Scientist: A tryptophan on one helix stands out in this site on the DUF86 domain-containing protein from Cruoricaptor ignavus.

The target sequence is: MKPEDEARLQHILDSADKILEIYSEVDFRKFSEDWRSQDLMIRHFEIIGEAAKHLSEELRNEYDDVEWRAVMGMRNLLIHQYFEVDVATVWNTVSWDLKPFKQKIEGILAKENKA

The starting minibinder, 94 residues long, is: MSLKYHVAYAIFFLFFIAKRLGKKDKEAKKELKKFIDKLKNGNLSEDEIYELYDFINEFLKKLAQKHGLTAMSITEYMNENPEETEKIFKEAIQ

Predicted structure:
């Protein structure tokens, strides 16, 4: 595995952990009323998307069980061009998708580090 | 975001998932219809709306998992089908 890919996978995990930390501190009602928590989650989702864009094509093709296209387009998924941030979409992405995604990234690192 | 927008978005997700499932899961479709009715016609307090939203979100999470759907895949479909999405948003925010 390229050192650059390993570093980017670690950045993805670090940002995922920060989002989950915020998620552990609020419920949906508090989250919907707290622009700071909203902005922090969105920022870390954007970091995840940008890191995924810079992963090698070889890595993304080998681990195609990850929804890389959706991950790389994370900003466009969470922010409408002429609308406010979609709070419910941000919350659902965390509550439904983030832990399974994190597990897949951890699996990539574990498998690649054996080589 | 106003509370009515949150309710409208929950209705949108319910309607969208029901449309994607078609007739494959009749019991889930019945439950989704009950939730939509409560949101539109139930005259719910703010506290009741948030409680119902939490319940709907957990139900939708389990339903999506059953049918191989993720929040990202649902959102990606909405972005790829803007006319359908616009119609659903207009219905949901009325």
């Amino acid at each position: 595995m390229k050192p650059e890919d390993e570093a980017r996978l670690q950045h993805i995990l670090d940002s995922a952990d920060k989002i989950l930390e915020i998620y552990s501190e609020v419920d949906f009602r508090k989250f919907s009323e707290d622009w700071r928590s909203q902005d922090l989650m969105i920022r870390h989702f954007e970091i995840i998307g940008e890191a995924a864009k810079h992963l090698s094509e070889e890595l993304r093709n080998e681990y195609d069980d990850v929804e890389w296209r959706a991950v790389m387009g994370m900003r466009n998924l969470l922010i409408h061009q002429y609308f406010e941030v979609d709070v419910a979409t941000v919350w659902n992405t965390v509550s439904w998708d983030l832990k399974p995604f994190k597990q897949k990234i951890e699996g990539i690192l574990a498998k690649e580090n054996k080589a | 975001m106003s509370l009515k927008y949150h309710v409208a978005y929950a209705i949108f997700f319910l309607f969208f998932i029901a449309k994607r499932l078609g007739k494959k899961d009749k019991e889930a479709k019945k439950e989704l219809k009950k939730f939509i009715d409560k949101l539109k016609n139930g005259n719910l307090s703010e506290d009741e709306i948030y409680e119902l939203y939490d319940f709907i979100n957990e139900f939708l999470k389990k339903l999506a998992q059953k049918h191989g759907l993720t929040a990202m895949s649902i959102t990606e479909y909405m972005n790829e089908n803007p006319e359908e999405t616009e119609k659903i948003f207009k219905e949901a925010i009325q």

Colleague: That tryptophan is target W96. The binder's third helix runs past it and target F28, while the first and fourth helices supply further contacts. All the structures and binding effects here come from computation rather than measurement.

Scientist: Does the binder variant A64->V hold on to the target more tightly?

Colleague: Seemingly not; its predicted grip loosens. Both side chains rest against target W96 from the third helix, so the contacts don't explain the loss. Branched valine may fit the space or the helix less comfortably. Alanine stays.

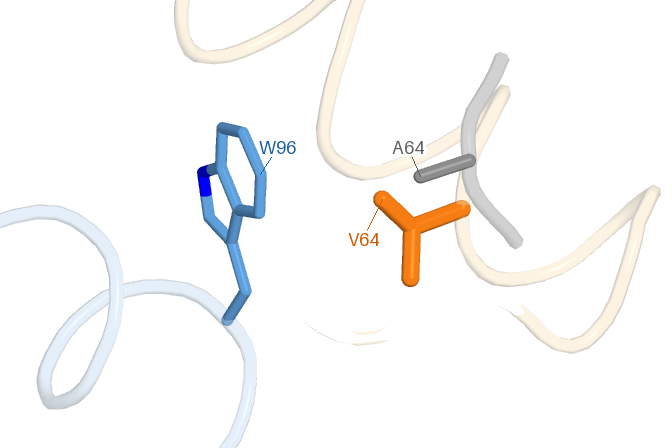
A64->V beside target W96, with the old side chain gray, the new one orange and the target blue. Throughout, dashed lines are the polar contacts of just the one model drawn; a bond that most other predictions lack is treated as absent in the text.

Scientist: Is H6->L + Y50->W + Y53->L worth pursuing for binding?

Colleague: Yes, it is predicted to bind better, and it becomes the working design. In the third helix, W50 gives up tyrosine's hydrogen bond to target S32 but lies against target F28, R29 and S32, while L53 still meets F28. In the first helix, L6 only grazes the residues histidine leaned on. Binder N57 also loses its hydrogen bond to target W96. A broader ring may cover the F28 patch better, though no single replacement can take the credit.

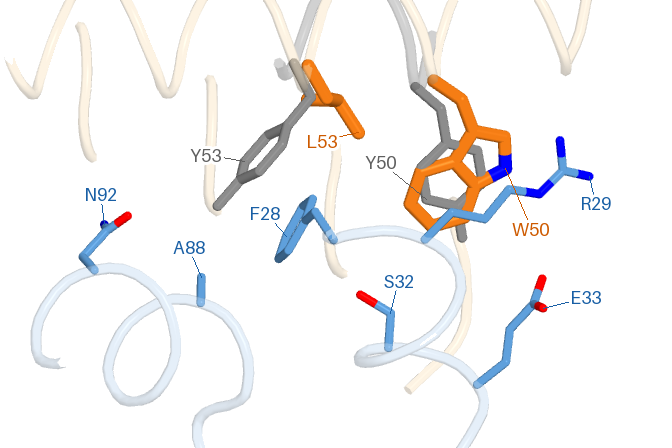
Y50->W and Y53->L near target F28, R29 and S32.

Scientist: Is A71->H expected to increase affinity for the target?

Colleague: Yes, an increase is expected. Alanine, in the fourth helix, touches target N92 and W96 and bonds through its backbone to D97. Histidine keeps all that, reaches target T89 and T93, and hydrogen-bonds to T93. Its polar ring probably fills space that alanine leaves open. Binder N57 also gains hydrogen bonds to target S95 and W96, although some packing elsewhere goes, including binder W50 against target S32. H71 joins the working design.

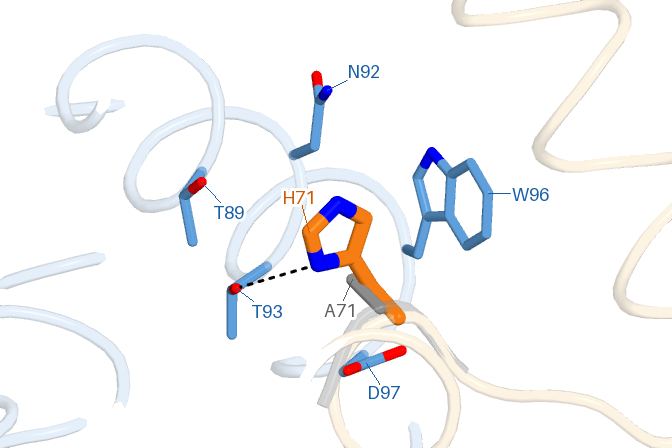
A71->H among target T89, N92, T93, W96 and D97.

Scientist: Does A64->S + T70->S + N79->K tighten the hold?

Colleague: Seemingly not; the modelled grip loosens greatly. S64 still touches target W96. S70, in a loop, keeps the hydrogen bond to target E67 but loses threonine's packing there. K79, in the fourth helix, bonds to the backbone of target N76, which asparagine only brushed. Lost nonpolar contact may outweigh the new bond, but the effects can't be separated.

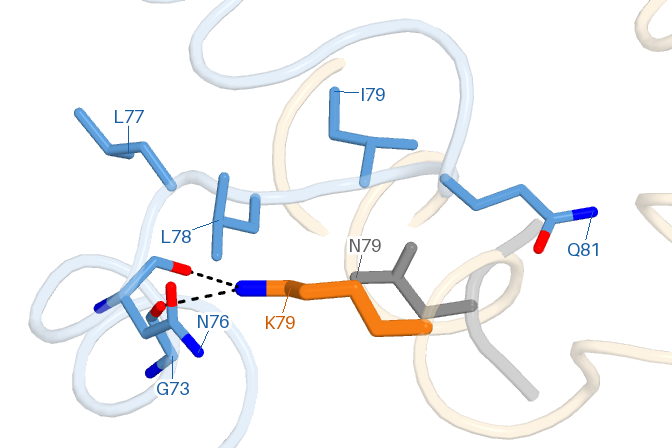
N79->K near target N76 and L77.

Scientist: Is the F16->A variant worth pursuing?

Colleague: No, it is predicted to bind worse. Neither residue makes lasting contact with the target from this first-helix position. The large ring may instead support the binder's own fold.

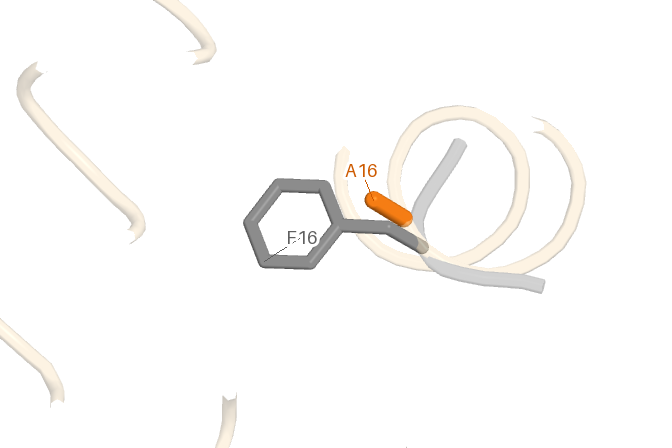
F16->A, with no target residue close enough to be drawn.

Scientist: Should S2->G + A64->L + E80->N raise the affinity?

Colleague: No; a large decrease is expected. Loop position 2 stays off the target, and L64 still meets target W96. But N80, in the fourth helix, loses the salt bridge to target R69, and binder N57 and K61 lose some of their contacts around target S95. The missing charge and crowding by leucine are both plausible causes.

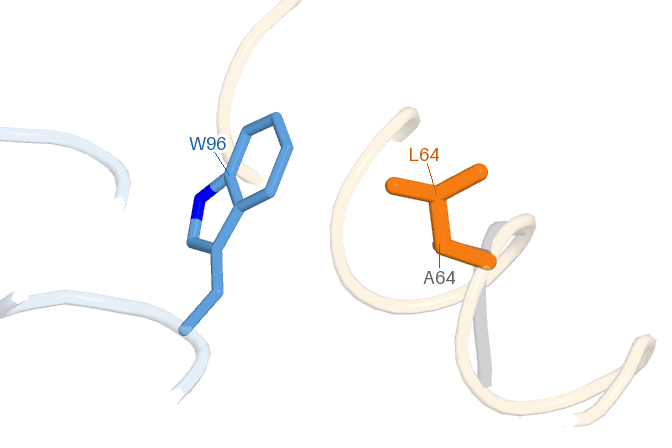
A64->L beside target W96.

Scientist: Does Y5->H + H71->W + M72->H grip more tightly?

Colleague: Seemingly not; predicted binding is far weaker, and no reliable arrangement of the complex emerges. In the working design, Y5 has no stable target contact, but H71 bonds to target T93 and M72 nestles against target A70, V71 and D97. Tryptophan may be too bulky at 71, and histidine may be a poor substitute for flexible, nonpolar methionine.

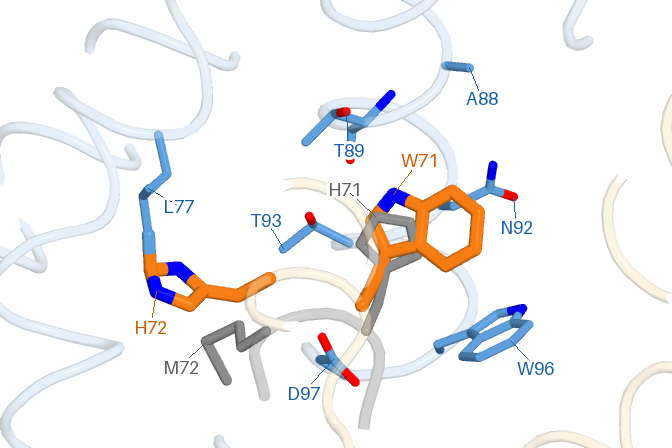
H71->W and M72->H near target T93, W96 and D97.

Scientist: Is T75->K worth pursuing for binding?

Colleague: No, it is computed to bind far worse. Threonine sits against target L77 from the fourth helix, whereas the lysine variant can't be placed with confidence. A long, charged side chain probably suits that nonpolar neighbour badly.

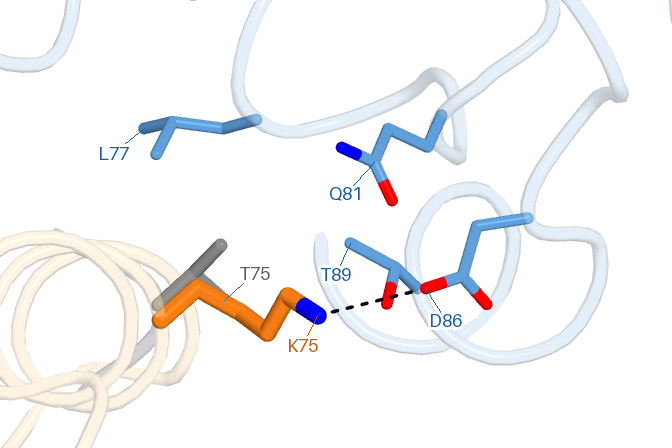
T75->K near target L77, Q81, D86 and T89.

Scientist: Is E76->Q expected to increase affinity?

Colleague: No; essentially no change is expected, so E76 stays. Glutamine loses this fourth-helix salt bridge to target R69 but lies against R69 and A70. Binder N57's hydrogen bonds disappear too. The charge at 76 appears dispensable, perhaps because binder E80 also pairs with that arginine.

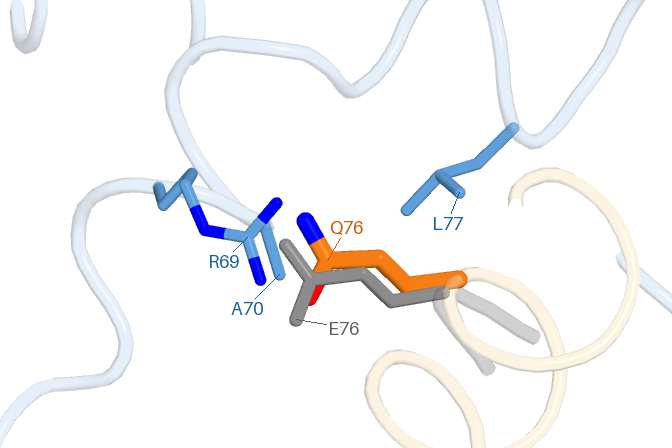
E76->Q beside target R69, A70 and L77.

Scientist: Does Y5->K + H71->I + T75->L hold on more tightly?

Colleague: Seemingly not; its computed grip loosens. K5 gains a salt bridge to target E84, and L75 touches target T89 as well as L77. I71 keeps the backbone bond to target D97 but cannot make histidine's bond to T93, and binder N57 loses its hydrogen bonds. Those polar losses may outweigh the added contacts, though the replacements aren't isolated.

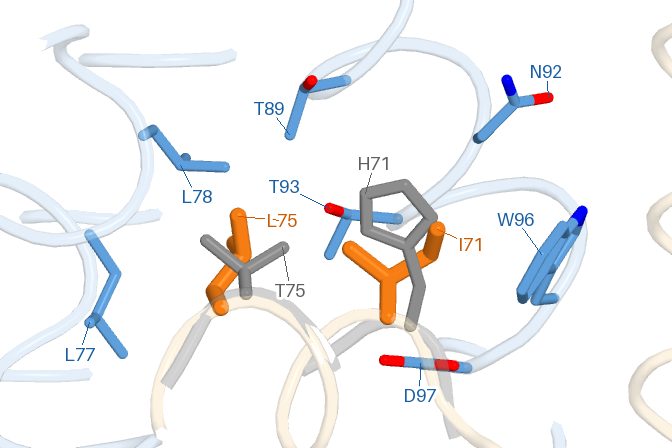
H71->I and T75->L among target L77, T89, T93 and W96.

Scientist: Is D47->Y + W50->L + K61->L a variant to pursue?

Colleague: No, its predicted binding is far worse, and its position on the target is uncertain. It removes the acid that pairs with target R29, the ring covering F28 and R29, and the lysine that bonds to the backbone of target S95 and lies along W96. Any of these third-helix losses could matter.

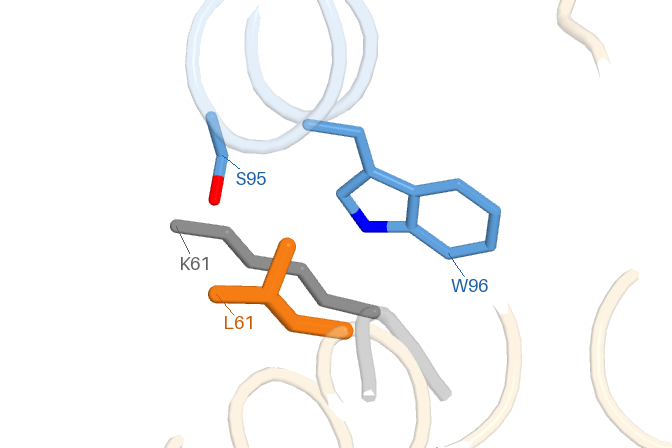
K61->L near target S95 and W96, with the variant laid onto the working design's pose.

Scientist: Should E76->D increase affinity?

Colleague: No; a decrease is expected. Aspartate keeps the salt bridge to target R69 and the contact with A70, but binder M72 slips off A70. Since glutamine is tolerated, length seems to matter more than charge here: a shorter side chain may force a small shift to reach its partner.

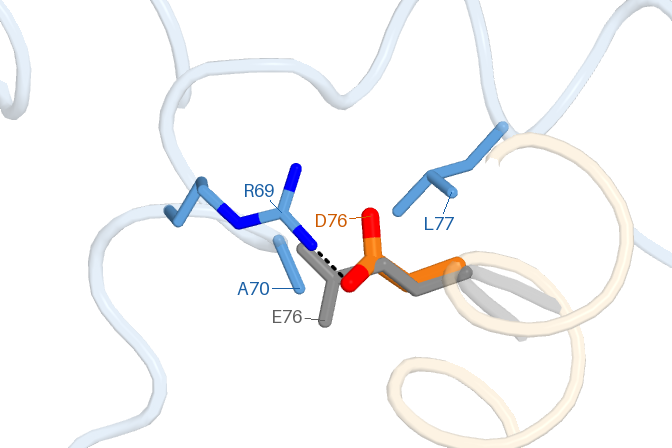
E76->D beside target R69, A70 and L77.

Scientist: Does W50->I give a firmer hold?

Colleague: Seemingly not; the predicted hold is far weaker, with no dependable binding arrangement. Isoleucine is hydrophobic but lacks the flat face that tryptophan, like the original tyrosine, lays over target F28 and R29. That suggests this patch favors an aromatic ring.

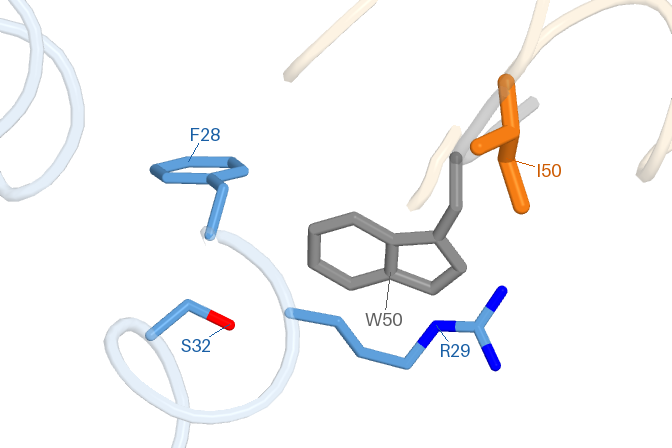
W50->I beside target F28, R29 and S32.

Scientist: Is N57->G worth pursuing?

Colleague: No, it is modelled to bind far worse. Asparagine hydrogen-bonds to target S95 and W96, while glycine scarcely reaches W96. Those bonds also vanish with E76->Q at no clear cost, so the gap left behind, or glycine's tendency to loosen a helix, may matter more.

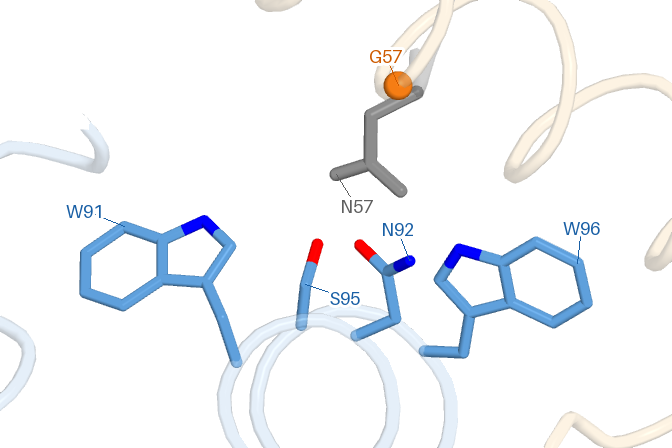
N57->G near target W91, N92, S95 and W96.

Scientist: Is Y5->H + Y9->H + N57->T expected to improve affinity?

Colleague: No; a steep decrease is expected, and the complex is too uncertain to read contacts from. In the working design, Y9 reaches from the first helix to touch target A88 and hydrogen-bond to T89. Histidine may fall short of them, and threonine may not reproduce asparagine's fit beside target W96.

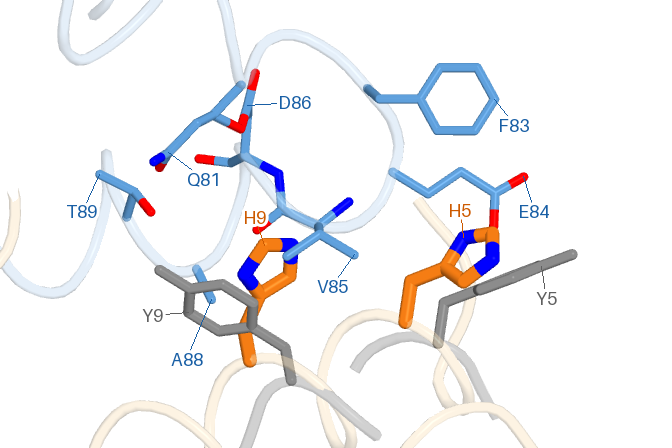
Y9->H and Y5->H near target E84, D86, A88 and T89, with the variant laid onto the working design's pose.

Scientist: Does L6->V + A64->R + M72->Q hold the target more tightly?

Colleague: Seemingly not; the computed grip weakens sharply, with no trustworthy placement. Valine shortens the side chain next to target F28, arginine brings bulk and charge to the spot facing W96, and glutamine puts a polar group where methionine meets target A70 and V71. Each could disturb nonpolar packing.

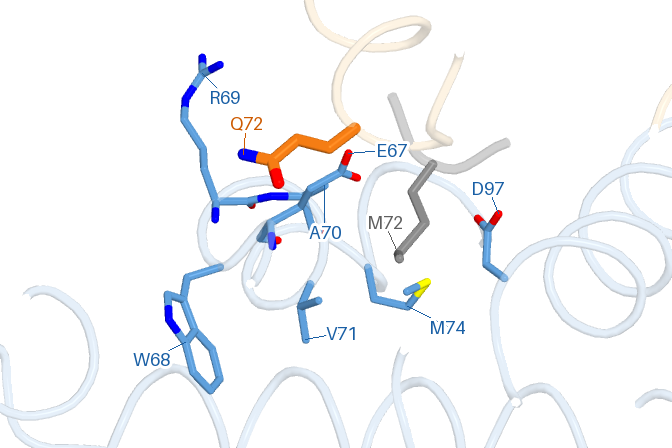
M72->Q near target A70, V71 and D97, with the variant laid onto the working design's pose.

Scientist: Is L6->A worth pursuing?

Colleague: Not for binding; the prediction is about unchanged, and L6 stays. Alanine gives up most of leucine's contact with target F28, while binder M1 settles against target F28, S32 and A88, possibly compensating.

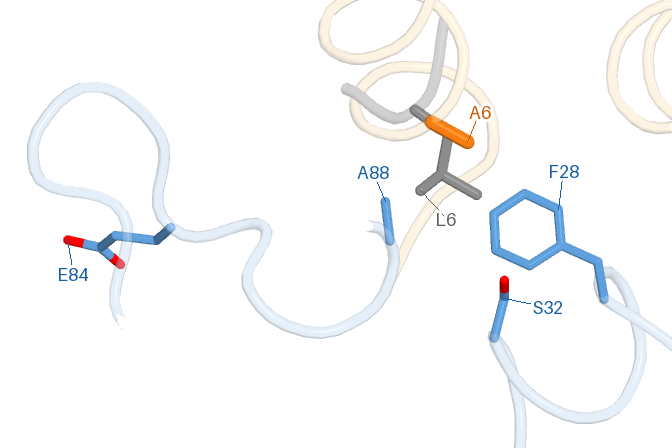
L6->A near target F28, S32 and A88.

Scientist: Is M1->S expected to raise affinity?

Colleague: No; no real change is expected, so M1 remains. Methionine, in the opening loop, rests on target V87, and serine makes no lasting contact. That interaction appears to contribute little.

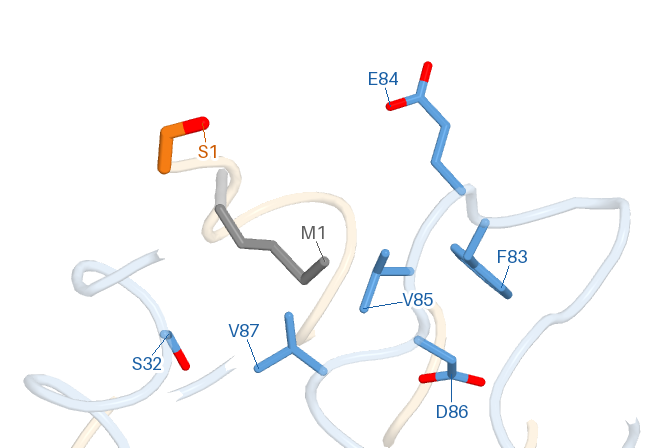
M1->S near target D86 and V87.

Scientist: Does F13->V hold on more tightly?

Colleague: Seemingly not; its predicted grip stays similar, and F13 is kept. Both residues reach target W96 from the first helix. With valine, binder M1, S2 and Y5 pick up contacts with target S32, E84 and Y82 respectively, which may offset the smaller side chain.

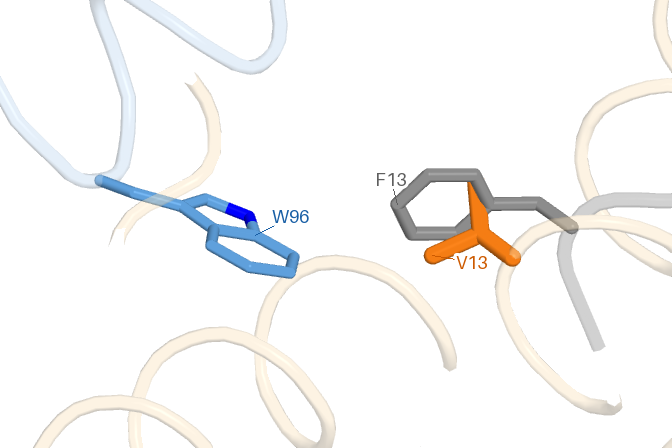
F13->V beside target W96.

Scientist: Which design comes out best overall?

Colleague: The one carrying H6->L + Y50->W + Y53->L + A71->H, which is predicted to bind far better than the start and has a confidently modelled interface.

Its sequence is: MSLKYLVAYAIFFLFFIAKRLGKKDKEAKKELKKFIDKLKNGNLSEDEIWELLDFINEFLKKLAQKHGLTHMSITEYMNENPEETEKIFKEAIQ

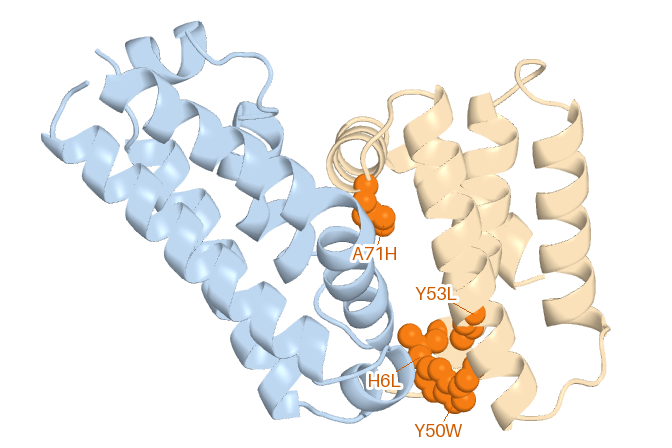
The final complex, with the target pale blue, the binder pale orange and side chains that differ from the start as orange spheres.

Scientist: So what does this target want from a binder?

Colleague: The predictions favor a broad aromatic ring at binder position 50, over target F28 and R29, and histidine at 71, where it can both pack and hydrogen-bond to target T93. Around target W96 they favor asparagine at binder position 57 and a small alanine at 64. Position 76 seems to need the reach of glutamate or glutamine toward target R69. Binder Y9, D47, K61, T70, M72 and E80 look worth keeping, though that evidence comes only from combined replacements. Positions 1, 6 and 13 each tolerate a smaller residue.

The predictions argue against isoleucine at 50, glycine at 57, extra bulk at 64, lysine at 75 and aspartate at 76. They also favor keeping binder F16, which seems to matter even without a stable contact with the target.